# Reading a Nanobody Interface on RS21-C6, Substitution by Substitution

## The starting interface

Target, the bacterial RS21-C6 protein: MNTLKENPTLADLQSQVKEFCEERGWNKNSNLVILSGLVEELGELTRAMRDYRGEWEQDGKESKKGQKHHLEGEFADVLNYLLDLANYFDIDLEKAYREKWEINQTRKWNNENKT

Binder, the starting nanobody: QVQLVESGGGLVQAGDSLRLSCAASGRTFSRYSMGWFRQALGKEREFVAVITSALLVTYYTDSVKGRFTISRDNAKNTVYLQMNSLKPEDTAVYYCARKRRGFFGPYDIPEAYAYWGQGTQVTVSS

The predicted pose of the binder on its target:
């Protein structure tokens, strides 16, 4: 089960990460270790975003296309840790997102200005 | 170029304490999780302890939990292993290691680490 579908669902991504870890015996970091990994990759994503956005730090060794490739990689790393953390807590991400989204769409905001 | 240099090993008696230090070169030390591994004669290298770069979470192999403490000083680019209540079974070469960026996996396997020190010998006599 190492081949991802062309149009994967969130459940497909969660299963792939879970199977990847199980095949290698890489179950179980504590939730705090997984969270630490997520935070570390968010830091790397921030660095990649700054490099891609701020061209003054290029020294001619890496193209804009290469910088975007690094940025894409950091997005994937962050996603993997989020999926792993969700799997740790047995969270169905699609269900959780759908329920939260419906709440947000029906939410009413009080307006304090009454004129 | 990253270099890791361990120090503080030696010969001690059971029940004694030792503190290992690992000095890291470079300006980016604080970005990296750091681990300690050990290898006894004729055995595979095994995980001892890790301290993460984010949140400073620590965890330990079961046989050292409660006796060993990993810590870091980012201002000095140094990671430490305080080893208390040493036992003959702790005899090994101890290695400092810096975690690989972008490695998706557990922190307690050697594959997670890109750079290793040369090791320092700890010998605990009965």
């Amino acid at each position: 089960m190492n081949t991802l579908k062309e149009n994967p669902t969130l459940a497909d991504l969660q299963s792939q990460v879970k199977e990847f870890c199980e095949e290698r015996g890489w179950n179980k970091n504590s939730n705090l270790v997984i969270l630490s990994g997520l935070v570390e990759e968010l830091g790397e994503l921030t660095r990649a975003m700054r490099d891609y956005r701020g061209e003054w730090e290029q020294d001619g060794k890496e193209s804009k296309k290469g910088q975007k490739h690094h940025l894409e990689g950091e997005f994937a790393d962050v996603l993997n840790y989020l999926l792993d953390l969700a799997n740790y807590f047995d969270i169905d991400l699609e269900k959780a997102y759908r329920e939260k989204w419906e709440i947000n769409q029906t939410r009413k905001w009080n307006n304090e200005n009454k004129t | 170029q990253v270099q890791l240099v361990e120090s503080g090993g030696g010969l001690v008696q059971a029940g004694d304490s030792l503190r290992l230090s690992c000095a890291a070169s470079g300006r980016t030390f604080s970005r990296y999780s750091m681990g300690w591994f050990r290898q006894a004669l004729g055995k595979e290298r095994e995980f001892v302890a890790v301290i993460t770069s984010a949140l400073l979470v620590t965890y330990y192999t079961d046989s050292v939990k409660g006796r060993f403490t990993i810590s870091r000083d980012n201002a000095k680019n140094t990671v430490y292993l305080q080893m208390n209540s040493l036992k003959p079974e702790d005899t090994a070469v101890y290695y400092c290691a810096r975690k690989r960026r972008g490695f998706f996996g557990p922190y307690d396997i050697p594959e997670a680490y890109a750079y290793w020190g040369q090791g320092t010998q700890v010998t605990v006599s009965s």

Residues are numbered sequentially along each chain, so the nanobody numbers follow no antibody scheme. Every structure and every outcome described here comes from computation, not from a laboratory measurement.

The site on the target combines a helical surface with a loop. The helices offer an acidic group (Glu40, Glu41, Glu44), with Arg47 nearby, and nonpolar or mixed patches around Val17, Phe20, Leu32, Val33 and Tyr81. The loop runs from Trp26 to Ser30.

In the starting model, the binder's CDR1 places Arg31 in a salt bridge with the target's Glu44, and Ser33 hydrogen-bonds to Glu40. In CDR2, Thr52 and Ser53 hydrogen-bond to the target's Ser36 and Glu40, while Ala54, Leu55 and Val57 make mostly nonpolar contacts. In CDR3, Arg101 pairs with the target's Glu44, Phe104 sits among Val17, Phe20, Cys21, Asn80, Tyr81 and Asp84, and Phe103, Pro106 and Ile109 all meet Trp26. This design is the first current lead.

## The Phe104 pocket and the acidic helix

The first step applies S53T/F104V. By the score it is level with the current lead, which stays in place. Thr53 keeps both hydrogen bonds to the target's Glu40. Val104 is smaller than Phe104 and touches only the target's Asn80 and Asp84, losing four neighbors. The contacts alone do not explain why so large a loss costs nothing in the prediction.

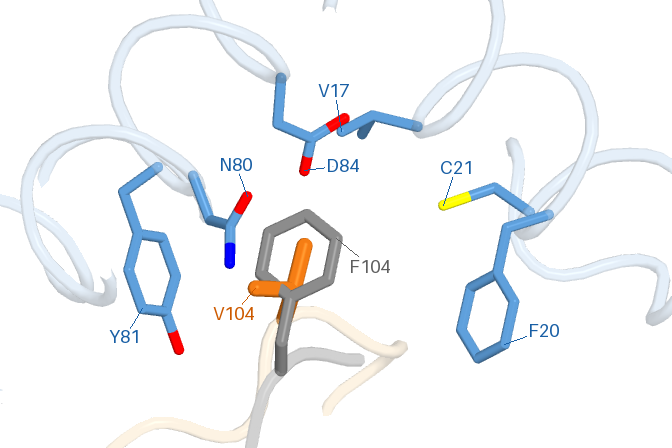
F104V in close-up, with the old side chain gray, the new one orange, and the target's Val17, Phe20, Cys21, Asn80, Tyr81 and Asp84 blue. These views use one predicted model apiece and draw its polar contacts as dashes; a bond that most other predictions lack is treated as absent in the text.

The next step, R31Q/Y107N, is inferior by the score, and the current lead is kept. Arg31 had its salt bridge to the target's Glu44; Tyr107 had rested against Val33 and hydrogen-bonded to Glu40. Neither replacement is placed with confidence. A likely factor is that neutral Gln cannot restore the charge pairing, but the two substitutions cannot be separated.

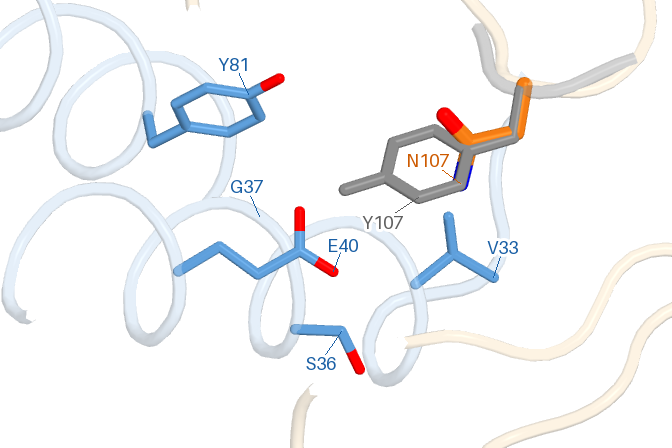
Y107N laid onto the earlier design's pose, with the target's Val33, Ser36, Gly37, Glu40 and Tyr81.

Y59Q/Y107F follows, and its predicted affinity neither rises nor falls noticeably; the lead is unchanged. Phe107 gives up the hydrogen bond to the target's Glu40 but still lies against Val33, and now also Gly37 and Glu40. Gln59 reaches Val33, where Tyr59 had no steady contact. Perhaps the aromatic ring at 107 matters more than its hydroxyl, though Arg31 also loses its salt bridge here.

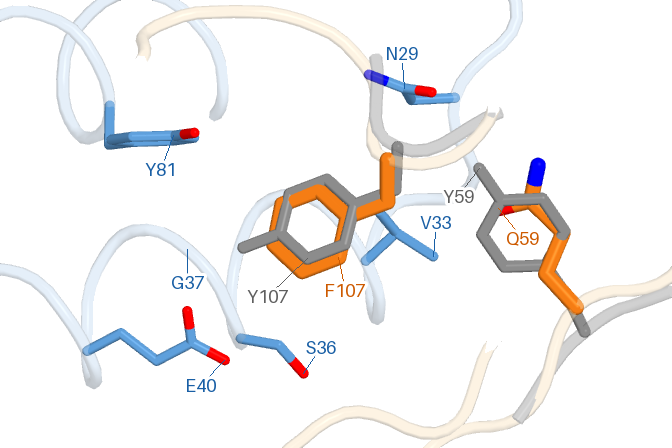
Y107F and Y59Q, with the target's Asn29, Val33, Ser36, Gly37, Glu40 and Tyr81.

## The Trp26 loop

Y59H/P106D scores neither clearly above nor clearly below the current lead, so it is not carried forward. Asp106 keeps Pro106's contact with the target's Trp26, adds Lys28, and hydrogen-bonds to the backbone of Asn27. His59 finds no steady partner, and Tyr107 loses its hydrogen bond to Glu40. The new polar contacts may simply offset that loss.

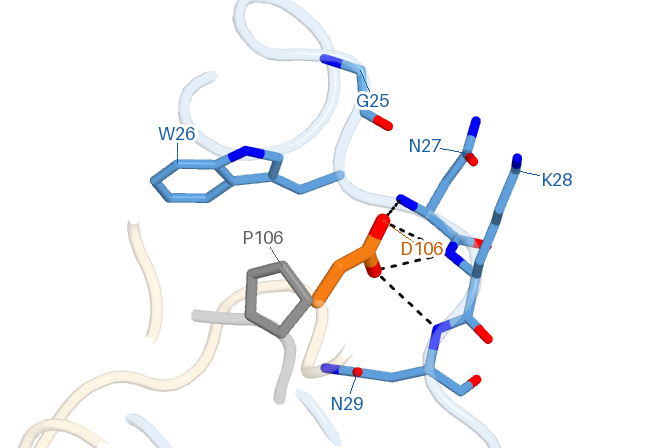
P106D beside the target's Gly25, Trp26, Asn27, Lys28 and Asn29.

S53R/P106N is less likely to bind than the current lead, by the model, and is set aside. Ser53 had made two hydrogen bonds to the target's Glu40, one through its backbone, and Pro106 had touched Trp26. Neither new residue has a reliable position. Arg is much larger than Ser, which may disturb a close contact, but Asn106 could share the blame.

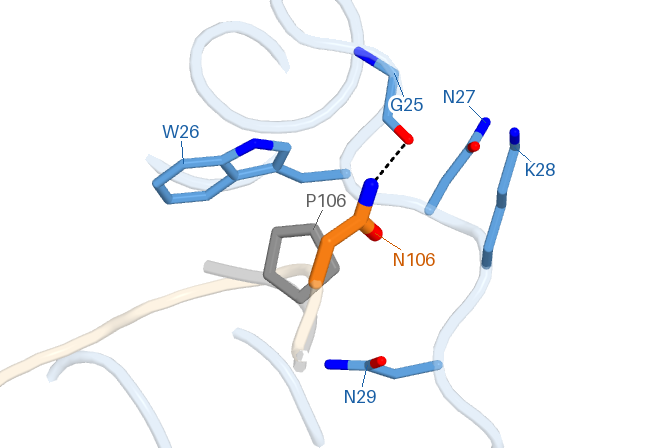
P106N beside the target's Gly25, Trp26, Asn27, Lys28 and Asn29.

## The CDR2 rim and the tip of CDR3

With Y59R/F104E, predicted affinity rises, and the pair becomes the current lead. Arg59 rests against the target's Val33, where Tyr59 had made no steady contact. Glu104 gives up nearly all of Phe104's neighbors, keeping only slight contact with Trp26 and Tyr81. Meanwhile the binder's Phe103 gains Val17, which may partly compensate. Several hydrogen bonds to Glu40 disappear, so the contacts do not fully account for the gain, nor do they show which substitution supplies it.

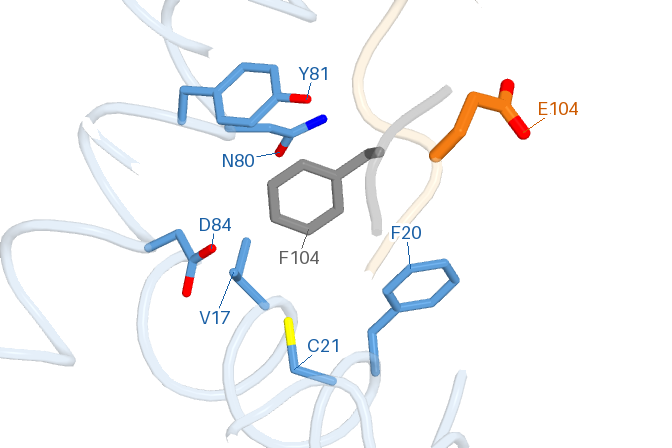
F104E, with the target's Val17, Phe20, Cys21, Asn80, Tyr81 and Asp84.

R31T/L55F scores below the current lead, which remains. Phe55 keeps Leu55's two neighbors, the target's Leu35 and Ser36. Thr31, however, has only a slight contact with Glu40 in place of Arg31's salt bridge to Glu44. The missing positive charge is a plausible cause, as it was with Gln31, although each time a second substitution came along.

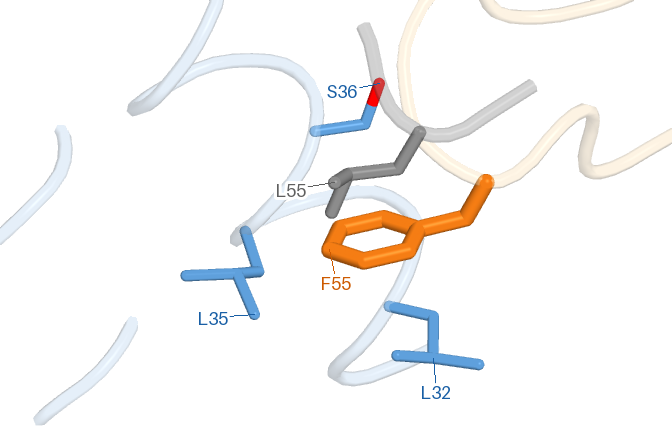
L55F against the target's Leu32, Leu35 and Ser36.

S53G/G105Y comes out on a par with the current lead and is not adopted. Gly53 has no side chain to hydrogen-bond with the target's Glu40, but its backbone does so, and Ser33 regains a hydrogen bond to the same residue. Tyr105, like Gly105, only grazes Trp26. The replacement bonds may explain the even result.

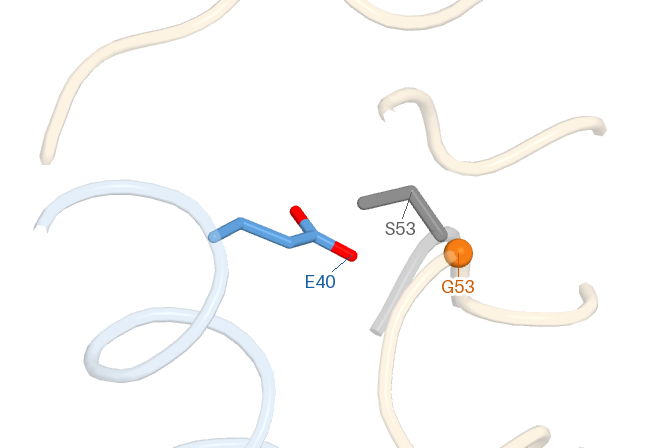
S53G at the target's Glu40.

L55Y/R101Y is far inferior by the score, and the current lead stands. Leu55 had contacted the target's Leu35 and Ser36; Arg101 had formed a salt bridge with Glu44. Neither tyrosine is confidently placed. Tyr lacks the positive charge that Arg101 offers to an acidic surface, a reasonable inference for part of the drop, with the share due to Tyr55 unknown.

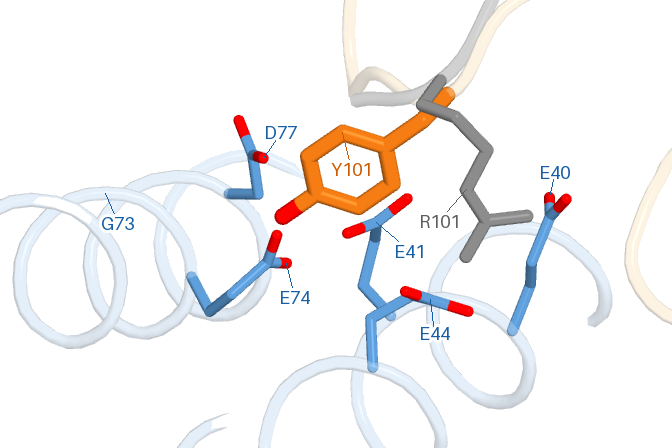
R101Y laid onto the earlier design's pose, with the target's Glu40, Glu41, Glu44, Gly73, Glu74 and Asp77.

E104S/G105V leaves the predicted affinity essentially where it was, and the lead does not change. Ser104 makes only slight contacts with the target's Cys21, Trp26 and Tyr81, much as Glu104 did with the last two. Val105 grazes Trp26 just as Gly105 had. With so little contact altered, an even result is unsurprising.

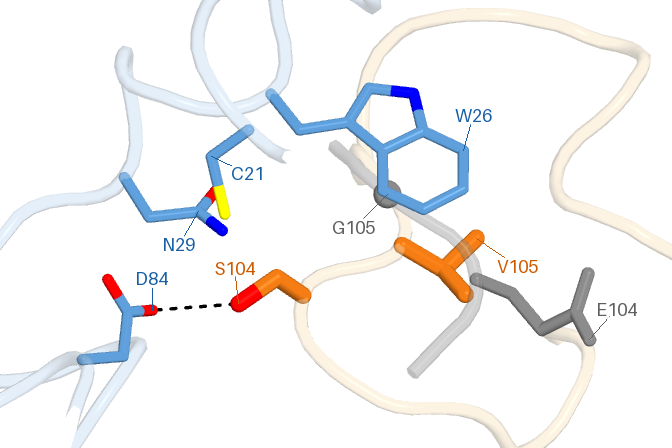
E104S and G105V, with the old binder laid onto the new pose and the target's Cys21, Trp26, Asn29 and Asp84.

## Glu40 and the Phe103 pocket

S33Q/G105Y is more likely to bind, by the model, and becomes the current lead. Ser33 had only slight contact with the target's Glu40; Gln33 hydrogen-bonds to it and lies against it. The longer polar side chain probably helps. Tyr105 still meets Trp26 only lightly, but its contribution is not isolated. Around them, the backbones of Ser53 and Ala54 now hydrogen-bond to Glu40, and that of Leu55 to Ser36.

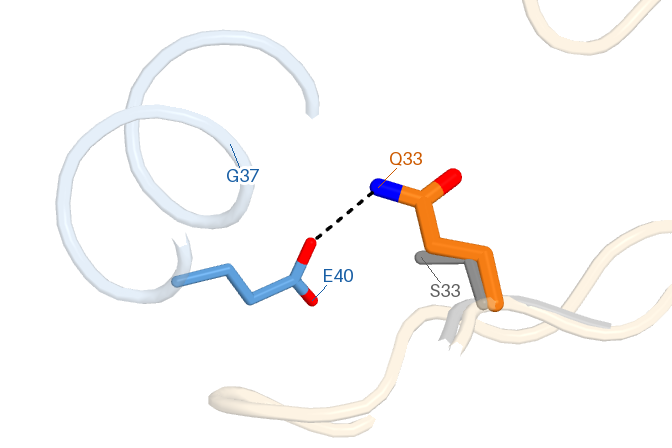
S33Q, with the target's Gly37 and Glu40.

R59I/F103P matches the current lead without passing it, so neither substitution is kept. Ile59 retains contact with the target's Val33 but loses Arg59's hydrogen bond to Ser30. Pro103 leaves Val17, Phe20 and Asp84, keeps Asn80 and Tyr81, and adds Asp77. New contacts from the binder's Thr52, Tyr107 and Ile109 may balance these losses.

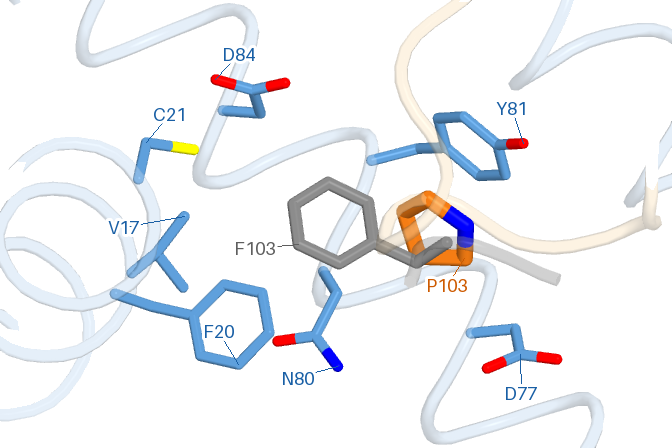
F103P, with the target's Val17, Phe20, Cys21, Asp77, Asn80, Tyr81 and Asp84.

K99R/G102L scores above the current lead and replaces it. The new side chains do little directly: Arg99 has a slight contact with the target's Val33, and Leu102 one with Tyr81, while the backbone hydrogen bond of Gly102 to Tyr81 is lost. Elsewhere, Phe103 gains a backbone hydrogen bond to Lys28, and Glu104 no longer sits close to the like-charged Asp77. Relief of that repulsion may contribute, but neither substitution can be credited alone.

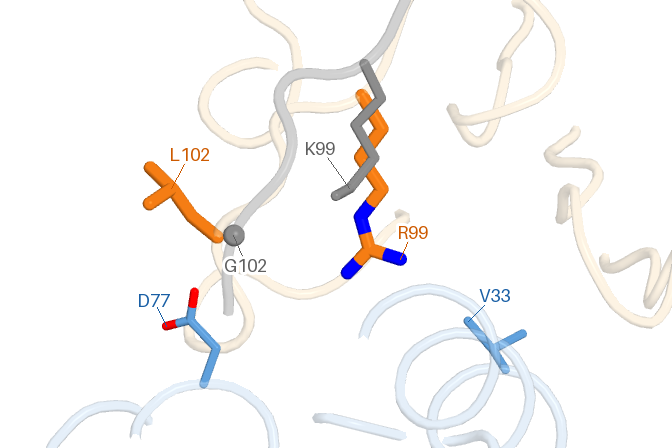
G102L and K99R, with the target's Val33 and Asp77.

## Where CDR2 and CDR3 meet the helices

A54S/F103Y falls far below the current lead in predicted affinity and is dropped. Ala54 had touched the target's Val39 and Glu40 and hydrogen-bonded to Glu40 through its backbone; Phe103 had contacted Val17, Asn80, Tyr81 and Asp84. Neither replacement is reliably positioned. Each adds a hydroxyl at a contact that includes a nonpolar residue, which may be unfavorable, but the pair leaves the main cause open.

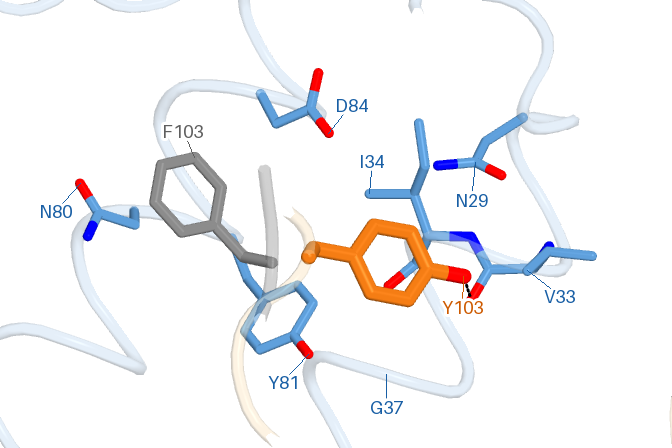
F103Y, with the target's Asn29, Val33, Ile34, Gly37, Asn80, Tyr81 and Asp84.

T52I/D108N is much less likely to bind, by the model, and the current lead holds. Thr52 had hydrogen-bonded to the target's Ser36 and touched Val33; Asp108 had only slight contact with Asn27 and Asn29. Neither new residue has a dependable pose. Ile has no hydroxyl with which to replace Thr52's hydrogen bond, a probable part of the loss, though Asn108 may add to it.

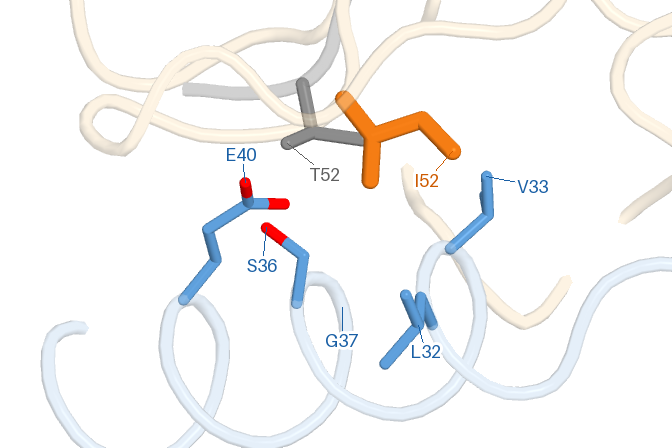
T52I laid onto the earlier design's pose, with the target's Leu32, Val33, Ser36, Gly37 and Glu40.

A54R/Y105M is also inferior by a wide margin, and nothing changes in the lead. Arg54 still touches the target's Val39 and Glu40 but loses the backbone hydrogen bond to Glu40. Met105 stays against Trp26. Asp108 gains a salt bridge with Lys28, yet Glu104 now lies close to the like-charged Asp84, a possible source of strain.

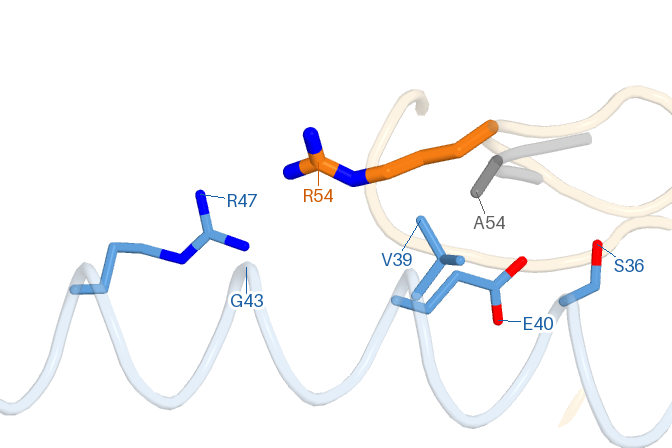
A54R, with the target's Ser36, Val39, Glu40, Gly43 and Arg47.

E104D/Y105V brings another large fall in predicted affinity, and the current lead is retained. Asp104 exchanges Glu104's contact with the target's Phe20 for one with Cys21 and a hydrogen bond to Asn29, but comes close to the like-charged Asp84. Val105 still touches Trp26. That repulsion may again matter; the loss of Tyr105's aromatic ring cannot be ruled out.

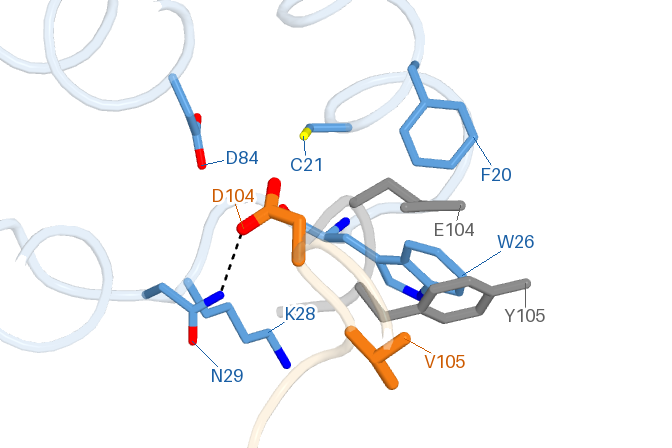
E104D and Y105V, with the target's Phe20, Cys21, Trp26, Lys28, Asn29 and Asp84.

V57A/R101S scores far below the current lead and is rejected. Val57 had rested on the target's Leu32. Arg101 had formed salt bridges with Glu41 and Glu44 and hydrogen-bonded to the backbone of Glu40. Neither new residue is confidently placed. Ser carries no charge to pair with the acidic residues, probably a major loss, while the smaller Ala57 may also cost something.

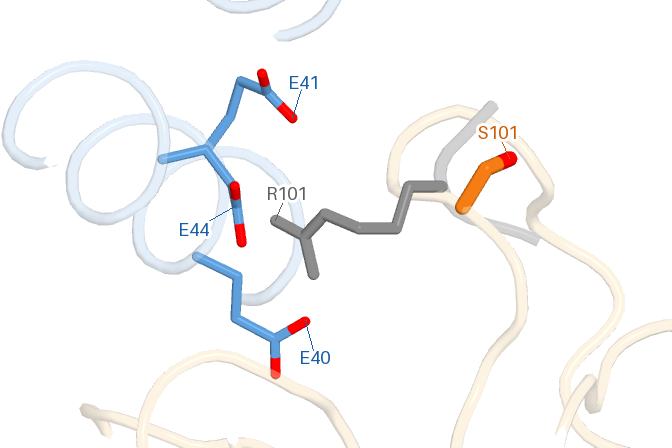
R101S, with the target's Glu40, Glu41 and Glu44.

## The final design

The overall best is the lead set by K99R/G102L, which also carries Y59R/F104E and S33Q/G105Y. It ranks far above the starting design by the score, and its modelled interface is held with moderate confidence.

Final binder: QVQLVESGGGLVQAGDSLRLSCAASGRTFSRYQMGWFRQALGKEREFVAVITSALLVTRYTDSVKGRFTISRDNAKNTVYLQMNSLKPEDTAVYYCARRRRLFEYPYDIPEAYAYWGQGTQVTVSS

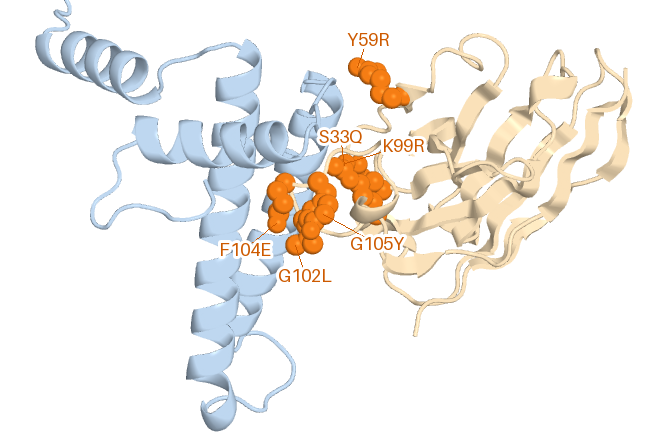
The whole final complex, with the target pale blue, the binder pale orange, and the side chains that differ from the start shown as orange spheres.

## What this target wants from a binder

The predictions favor positive charge facing the target's acidic helix. Arg101 is the clearest case: both neutral replacements, Tyr and Ser, coincide with large drops. Arg31 follows the same pattern more mildly. Each of these changes had a partner, so the evidence is consistent rather than conclusive.

Around Glu40 and Ser36, they favor small or polar CDR2 residues and a polar side chain at 33 long enough to reach Glu40. Position 53 tolerates Thr and Gly, but Arg is doubtful. Thr52 and Ala54 are best left alone, since every step that changed them fell sharply. Leu55 and Val57 are sensible nonpolar contacts to keep, though their own contributions were never isolated.

In CDR3, an aromatic residue at 107 looks preferable to Asn. Tyr105 suits Trp26 in the final design, and both steps that removed it fared badly, yet Gly and Val were interchangeable there earlier. Position 104 accepts varied side chains, although acidic ones risk sitting near Asp77 or Asp84. Position 103 remains unsettled: Pro was tolerated, while Tyr appeared in a failing pair. Arg59 arrived in an improving pair, but Ile later did about as well.

Above all, the predictions advise against giving up the arginines that face the acidic helix, or enlarging the tight CDR2 contacts, for the sake of a few new contacts elsewhere.